Tuning a minibinder against a DUF3800 domain-containing protein

The starting design was a 66-residue minibinder that rested its second and third helices against a largely helical patch of its target, a DUF3800 domain-containing protein. Every structure and binding outcome here was computed, not measured.

Target sequence: MTQKFYCYVDETGQDTRGELFIVTVVVADQERDQLRQACEEIERDSRKGRRKWVKTKYNRRLAYIQQVVERPIFVGKLNFVVYQDSQDYPSLTVQTIVRALNATGETDYKATILIDGLPRSLERDVGLRLRRSGVRAKKVRGLKDEADALIRLADAICGLVRAAIQGRPAMQALFERAIQTGILRDLSEE

Starting binder: NPDDDVRRAFRELERAIRSGDLQEAEAALQDFIQELAQAGVPFRVQREIYRDLDPYIRRRLGGDDQ

Structure prediction before any mutation:
């Protein structure tokens, strides 16, 4: 039957006022519950818990990312784009979701799009933009707080990518390993 | 309180440097930069502070820098 996708979306970098903006899209399929369980185990084992990345001490951030990079279940699920010189954040977020779903190679699907911090007033507009771009978006919703481990994973990947771009040695090494193993996919093109 | 968190993170950074442990000092530096970010310090300033402090810490505590 039609493939079902769940996309968990987060972003970082609005504080840089266009210098840097990163969008992460976690694409979950039939393994969504197993992915969530893996994230919850990693949250416990790293002692990151349910904290946002920005509230998590550095050593716990490292432990969290190390465990994500070591688990094959994440291969093909974690996508990001780095943008520069733009503050059209809704358009950049839509563009990243389009690229992430295209990267699956599936054309017969229905996707639920869950975006951290998306205002209710923008849900319809984002949905329209996605569908005009050829995405089979069944539902677009903002998430309230970080109630789901998969949205917290997207938050953490944004943090990893940002730390790697800032040249943080340990995070840069983990980022490079994640790229090489296929855990993390850079969809920034060019 | 963001300002109190910055001061605490700075004291922890100073303590970590005095301990002589490079990895502890690098982690404390990352925590300090993150508290600056949460206090509203612009990204460019965060980047400058890191670029100034990281080489200092590595030079002072690192065995293969000098």
């Amino acid at each position: 039957m039609t493939q079902k996708f769940y996309c968990y979306v987060d972003e970082t970098g609005q504080d840089t006022r266009g210098e840097l903006f990163i969008v992460t899209v976690v694409v979950a399929d039939q393994e969504r519950d197993q992915l969530r369980q893996a994230c919850e185990e990693i949250e416990r084992d790293s002692r990151k818990g349910r904290r946002k990345w920005v509230k998590t001490k550095y050593n716990r951030r490292l432990a969290y990312i190390q465990q994500v990079v070591e688990r094959p279940i994440f291969v093909g699920k974690l996508n990001f784009v780095v943008y520069q010189d733009s503050q059209d954040y809704p358009s950049l977020t839509v563009q990243t979701i389009v690229r992430a779903l295209n990267a699956t190679g599936e054309t017969d699907y229905k996707a639920t799009i869950l975006i951290d911090g998306l205002p209710r007033s923008l849900e319809r507009d984002v949905g329209l933009r996605l569908r005009r771009s050829g995405v089979r978006a069944k539902k677009v919703r903002g998430l309230k707080d970080e109630a789901d481990a998969l949205i917290r994973l997207a938050d953490a990947i944004c943090g990893l990518v940002r730390a790697a771009i800032q040249g943080r040695p340990a995070m840069q090494a983990l980022f490079e390993r994640a790229i090489q193993t296929g855990i993390l996919r850079d969809l920034s093109e060019e | 309180n963001p300002d109190d968190d910055v001061r605490r993170a700075f004291r922890e950074l100073e303590r970590a440097i005095r301990s002589g442990d490079l990895q502890e000092a690098e982690a404390a530096l990352q925590d300090f930069i993150q508290e600056l970010a949460q206090a509203g310090v612009p990204f460019r300033v965060q980047r400058e502070i890191y670029r100034d402090l990281d080489p200092y810490i590595r030079r002072r505590l690192g065995g293969d820098d000098q």

On binder helix 2, Gln30 lay against target Tyr58 and Arg168, while Asp31, Gln34 and Gln38 gripped the target stretch from Val54 to Arg61. On helix 3, Phe43 nestled among target Thr16, Glu19, Leu20, Arg162 and Gln166, Arg47 formed a salt bridge with target Glu19, and Tyr50 leaned on target Arg168. Each candidate mutated the best binder so far, the incumbent.

The first candidate was Arg58→Leu, at a helix 3 residue that grazed target Pro169. Relative to the incumbent, predicted affinity was lowered. No reliable bound arrangement emerged, and so faint an original contact does not explain the loss.

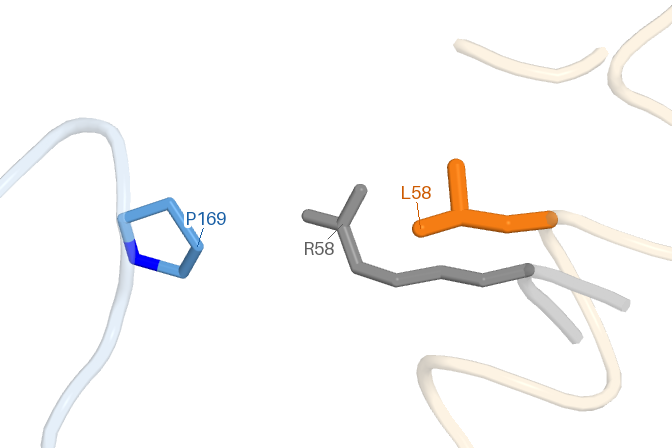
Arg58→Leu near target Pro169, with the old side chain gray, the new one orange and the target blue. Throughout, dashed lines are the polar contacts of just the one model drawn; the description keeps to bonds found in a majority of the models.

Next came Ala27→Asp on helix 2, where alanine brushed target Tyr58 and Asn59. With it, the prediction was looser binding. The binder's placement became uncertain, perhaps because this spot had little room beyond a methyl group.

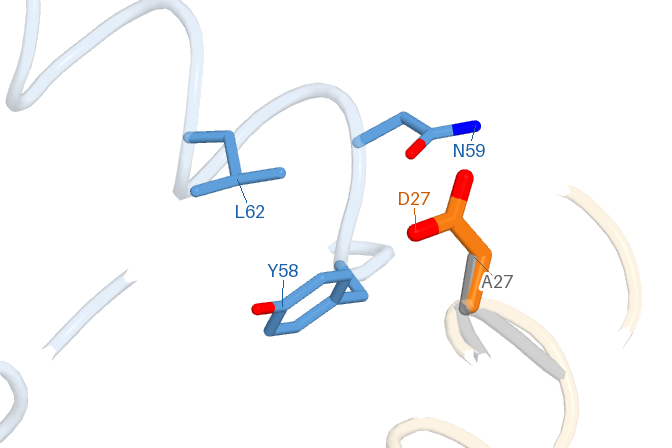
Ala27→Asp laid onto the incumbent's pose, with target Tyr58, Asn59 and Leu62.

Ala27→Ser, a smaller change beside the same target residues, left a weaker predicted binder. It too lacked a dependable pose, suggesting that even an added hydroxyl was unwelcome, or that alanine's preference for helices mattered.

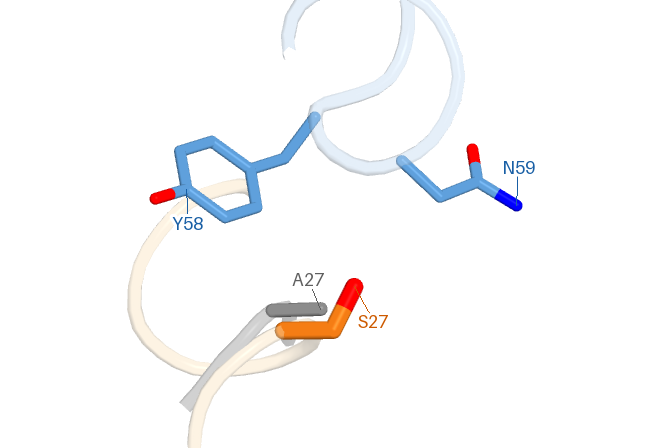
Ala27→Ser beside target Tyr58 and Asn59.

Binder Gln46 made only glancing contact with target Asp15, Arg162 and Gln166. When the binder carried Gln46→Ala, its computed affinity fell. The complex was poorly defined; glutamine may have suited these polar surroundings better than a methyl group.

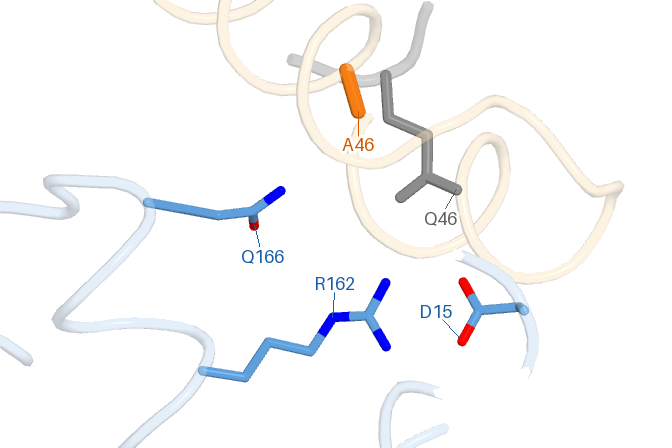
Gln46→Ala with target Asp15, Arg162 and Gln166.

Ala27→Arg put a long, positive side chain where alanine had skimmed target Tyr58 and Asn59. Modelled with the target, this variant was seemingly a weaker binder, with no clear placement. Acidic, neutral and basic replacements had now all lost, pointing to size more than charge.

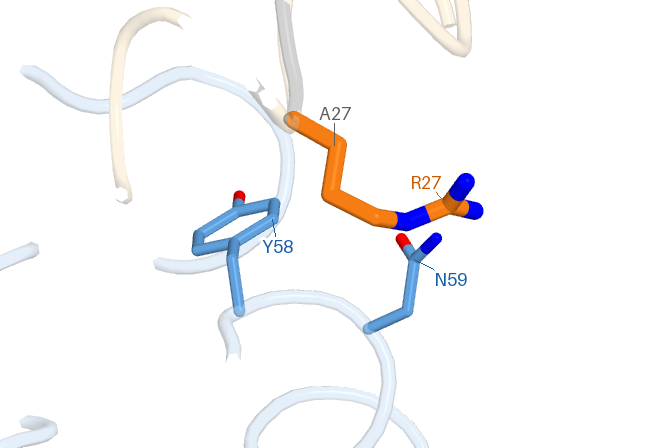
Ala27→Arg laid onto the incumbent's pose, with target Tyr58 and Asn59.

Asp31→Glu lengthened a binder residue that lay against target Lys57 and hydrogen-bonded to the backbone of target Tyr58. Predicted affinity dropped below the incumbent's, and the pose became unreliable. Since the charge was unchanged, the backbone bond probably depended on aspartate's shorter reach.

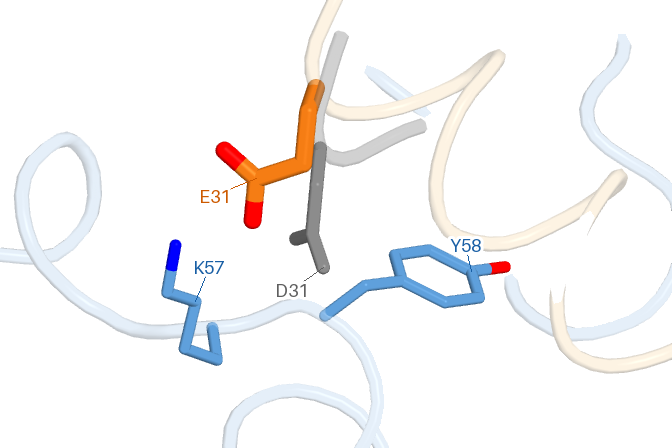
Asp31→Glu with target Lys57 and Tyr58.

Phe43→Lys replaced the ring seated among target Thr16, Glu19, Leu20, Arg162 and Gln166. Introducing it gave looser modelled binding and no convincing complex. Lysine could in principle pair with Glu19, but the site likely needed a nonpolar occupant.

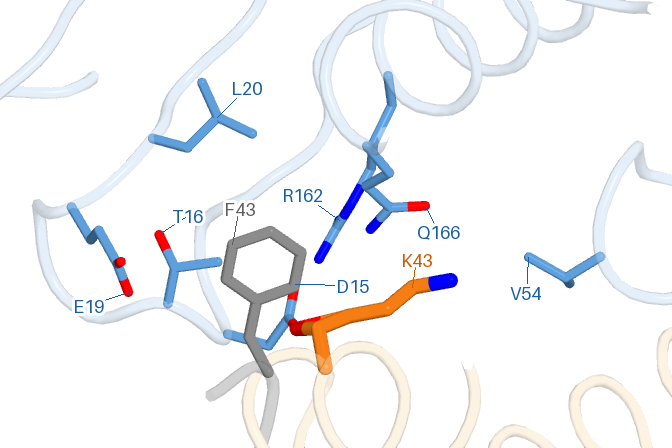
Phe43→Lys among target residues including Thr16, Glu19, Leu20, Arg162 and Gln166.

Binder Ile33 just reached target Arg168, and Ile33→Trp left the design a weaker binder in the prediction. Its position on the target was unresolved, possibly because the large ring crowded the interface.

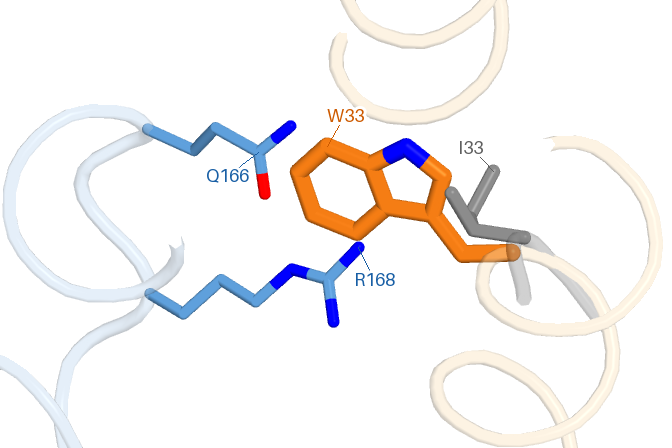
Ile33→Trp with target Gln166 and Arg168.

Binder Gln30 rested on target Tyr58 and Arg168 and hydrogen-bonded to the latter. With Gln30→Glu, predicted affinity rose sharply. Glutamate kept the packing and turned the hydrogen bond into a salt bridge. The gain likely came from adding a complementary charge with almost no change of shape. This candidate became the incumbent.

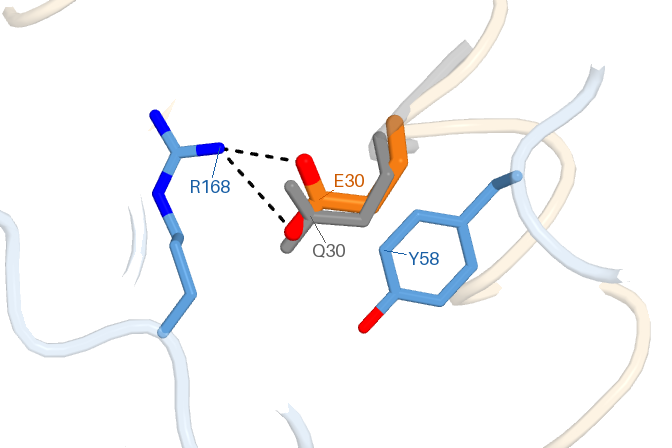
Gln30→Glu with target Tyr58 and Arg168.

In that design, binder Gln34 pressed against target Val54 and Arg61, hydrogen-bonding to Arg61 and to the backbone of Val54 and Thr56. The Gln34→Phe variant appeared a far weaker binder when modelled, and could not be placed reliably. A phenyl ring cannot make those hydrogen bonds, which plausibly explains the loss.

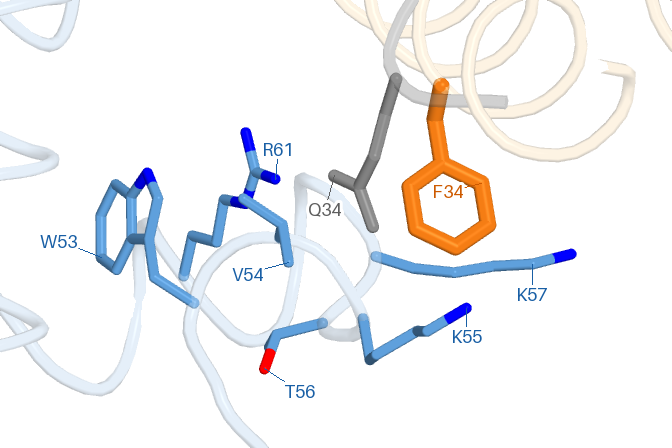
Gln34→Phe with target Trp53 through Lys57 and Arg61.

The next candidate combined Ala27→Ile, Gln34→Val and Tyr50→Trp. These altered, respectively, the light contact with target Tyr58 and Asn59, the bonds to target Val54, Thr56 and Arg61, and the packing against target Arg168. Computed affinity was greatly lowered, with no trustworthy pose. Losing the glutamine's bonds again is one suspect, but the effects cannot be separated.

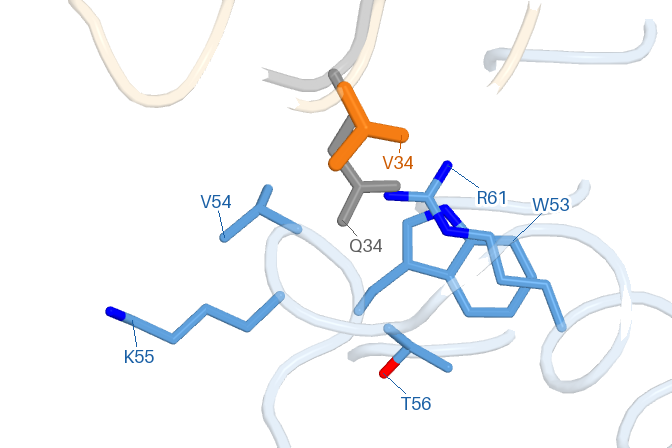
Gln34→Val with target Trp53 through Thr56 and Arg61.

Binder Arg51, on helix 3, had no lasting contact with the target. Introducing Arg51→Glu produced tighter predicted binding. Glutamate made no lasting contact either, so direct interactions do not explain the gain, though a more negative binder might suit this lysine- and arginine-rich patch from a distance. Glu51 joined Glu30 in the incumbent.

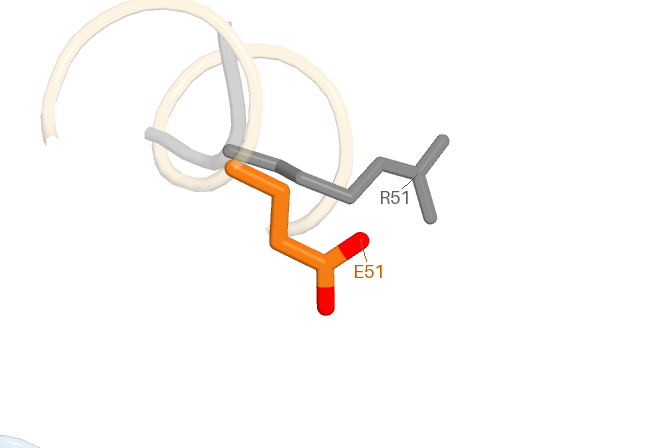
Arg51→Glu, with no target residue close enough to draw.

Glu30→Arg, Asp31→Gln and Gln46→Arg came together. Binder Glu30 had touched target Tyr58 and paired with Arg168, Asp31 had a salt bridge to target Lys57 and a bond to the Tyr58 backbone, and Gln46 had no consistent partner. The mutations left a much weaker predicted binder, without a settled pose. Removing acids and adding arginines probably set the binder against the target's positive charges, although no single change can be blamed.

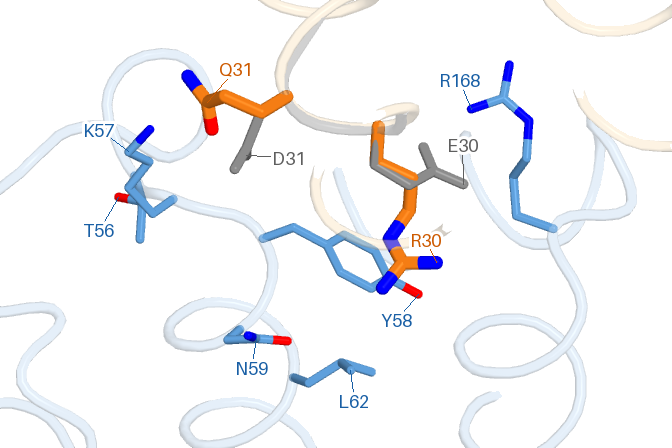
Glu30→Arg and Asp31→Gln laid onto the incumbent's pose, with target residues including Lys57, Tyr58 and Arg168.

Another candidate carried Ala37→Glu, Phe43→Leu and Tyr50→Phe. In the incumbent, Ala37 had no regular target contact, Phe43 lay against target Thr16 and Glu19, and Tyr50 against target Arg168. With all three mutations, expected affinity rose.

Glu37 formed a salt bridge with target Arg162. Leu43 kept the old ring's contacts and also reached target Leu20 and Gln166, while Phe50 covered target Pro169 as well as Arg168. The unchanged binder Arg47 gained a hydrogen bond to target Gln166. Both the added charge pair and a snugger nonpolar fit may have helped, but neither was tested alone. All three mutations were carried forward.

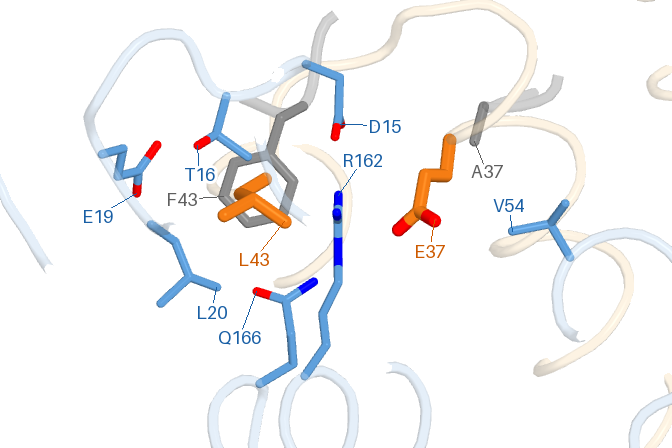
Phe43→Leu and Ala37→Glu with target residues including Thr16, Glu19, Leu20, Arg162 and Gln166.

Glu30→Asp, Gln38→Asp and Phe50→Tyr followed as a group. Binder Glu30 had engaged target Tyr58 and Arg168, Gln38 had touched target Val54 and bonded to its backbone, and Phe50 had covered target Arg168 and Pro169. The modelled variant looked a far weaker binder, and its placement was doubtful. The shorter aspartates may have fallen short of their partners, though the restored hydroxyl could also have contributed.

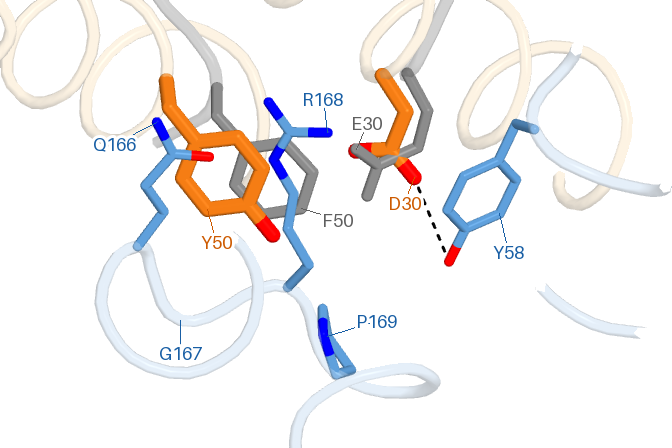
Glu30→Asp and Phe50→Tyr with target Tyr58 and Gln166 through Pro169.

Asp5→Glu changed a helix 1 residue that had no persistent target contact. Predicted affinity was neither clearly raised nor lowered. Glu5 also stayed out of the interface, and although binder Glu30 lost its packing against target Arg168, that made little apparent difference. The incumbent stayed.

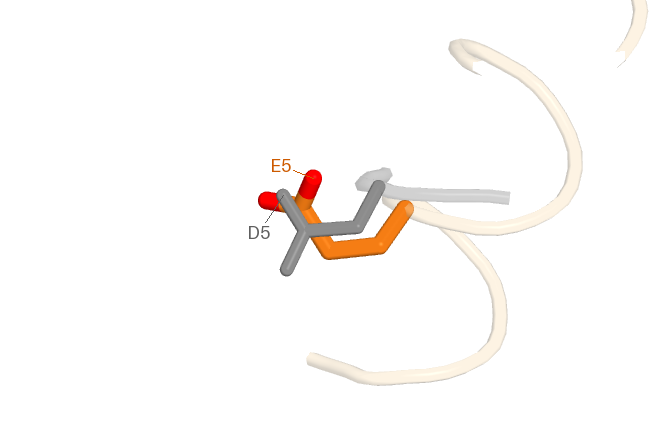
Asp5→Glu, with no target residue near enough to show.

The best design overall carried Gln30→Glu, Ala37→Glu, Phe43→Leu, Tyr50→Phe and Arg51→Glu. It was predicted to bind far better than the start, with a confidently modelled interface.

Final binder: NPDDDVRRAFRELERAIRSGDLQEAEAALEDFIQELEQAGVPLRVQREIFEDLDPYIRRRLGGDDQ

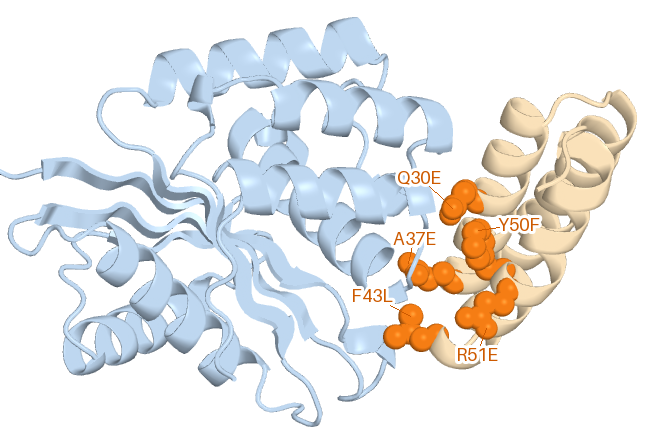
The final complex, with the target pale blue, the binder pale orange and the side chains that differ from the start as orange spheres.

For this target, the predictions favored an acidic face on binder helix 2: Glu30 paired with target Arg168, Asp31 against target Lys57 and the Tyr58 backbone, and Glu37 paired with target Arg162. Glu30 gave the clearest single gain, and length mattered at position 31, where aspartate beat glutamate. Binder Gln34 and Gln38 supplied amides for hydrogen bonds to target Arg61 and the Val54 backbone, while Ile33 rested against target Arg168.

On helix 3, they favored a nonpolar residue at 43 beside target Thr16 and Leu20, an aromatic ring at 50 over target Arg168 and Pro169, arginine at 47 for target Glu19 and Gln166, and glutamate over arginine at 51. Glu37, Leu43 and Phe50 were supported only as a set.

The changes to avoid, by these predictions, were anything larger than alanine at binder position 27, bulky rings at 33 or 34, lysine at 43, and combinations that shortened the polar contacts of helix 2 or made that face more positive. Even the lightly engaged Gln46 and Arg58 were better left alone in the starting binder.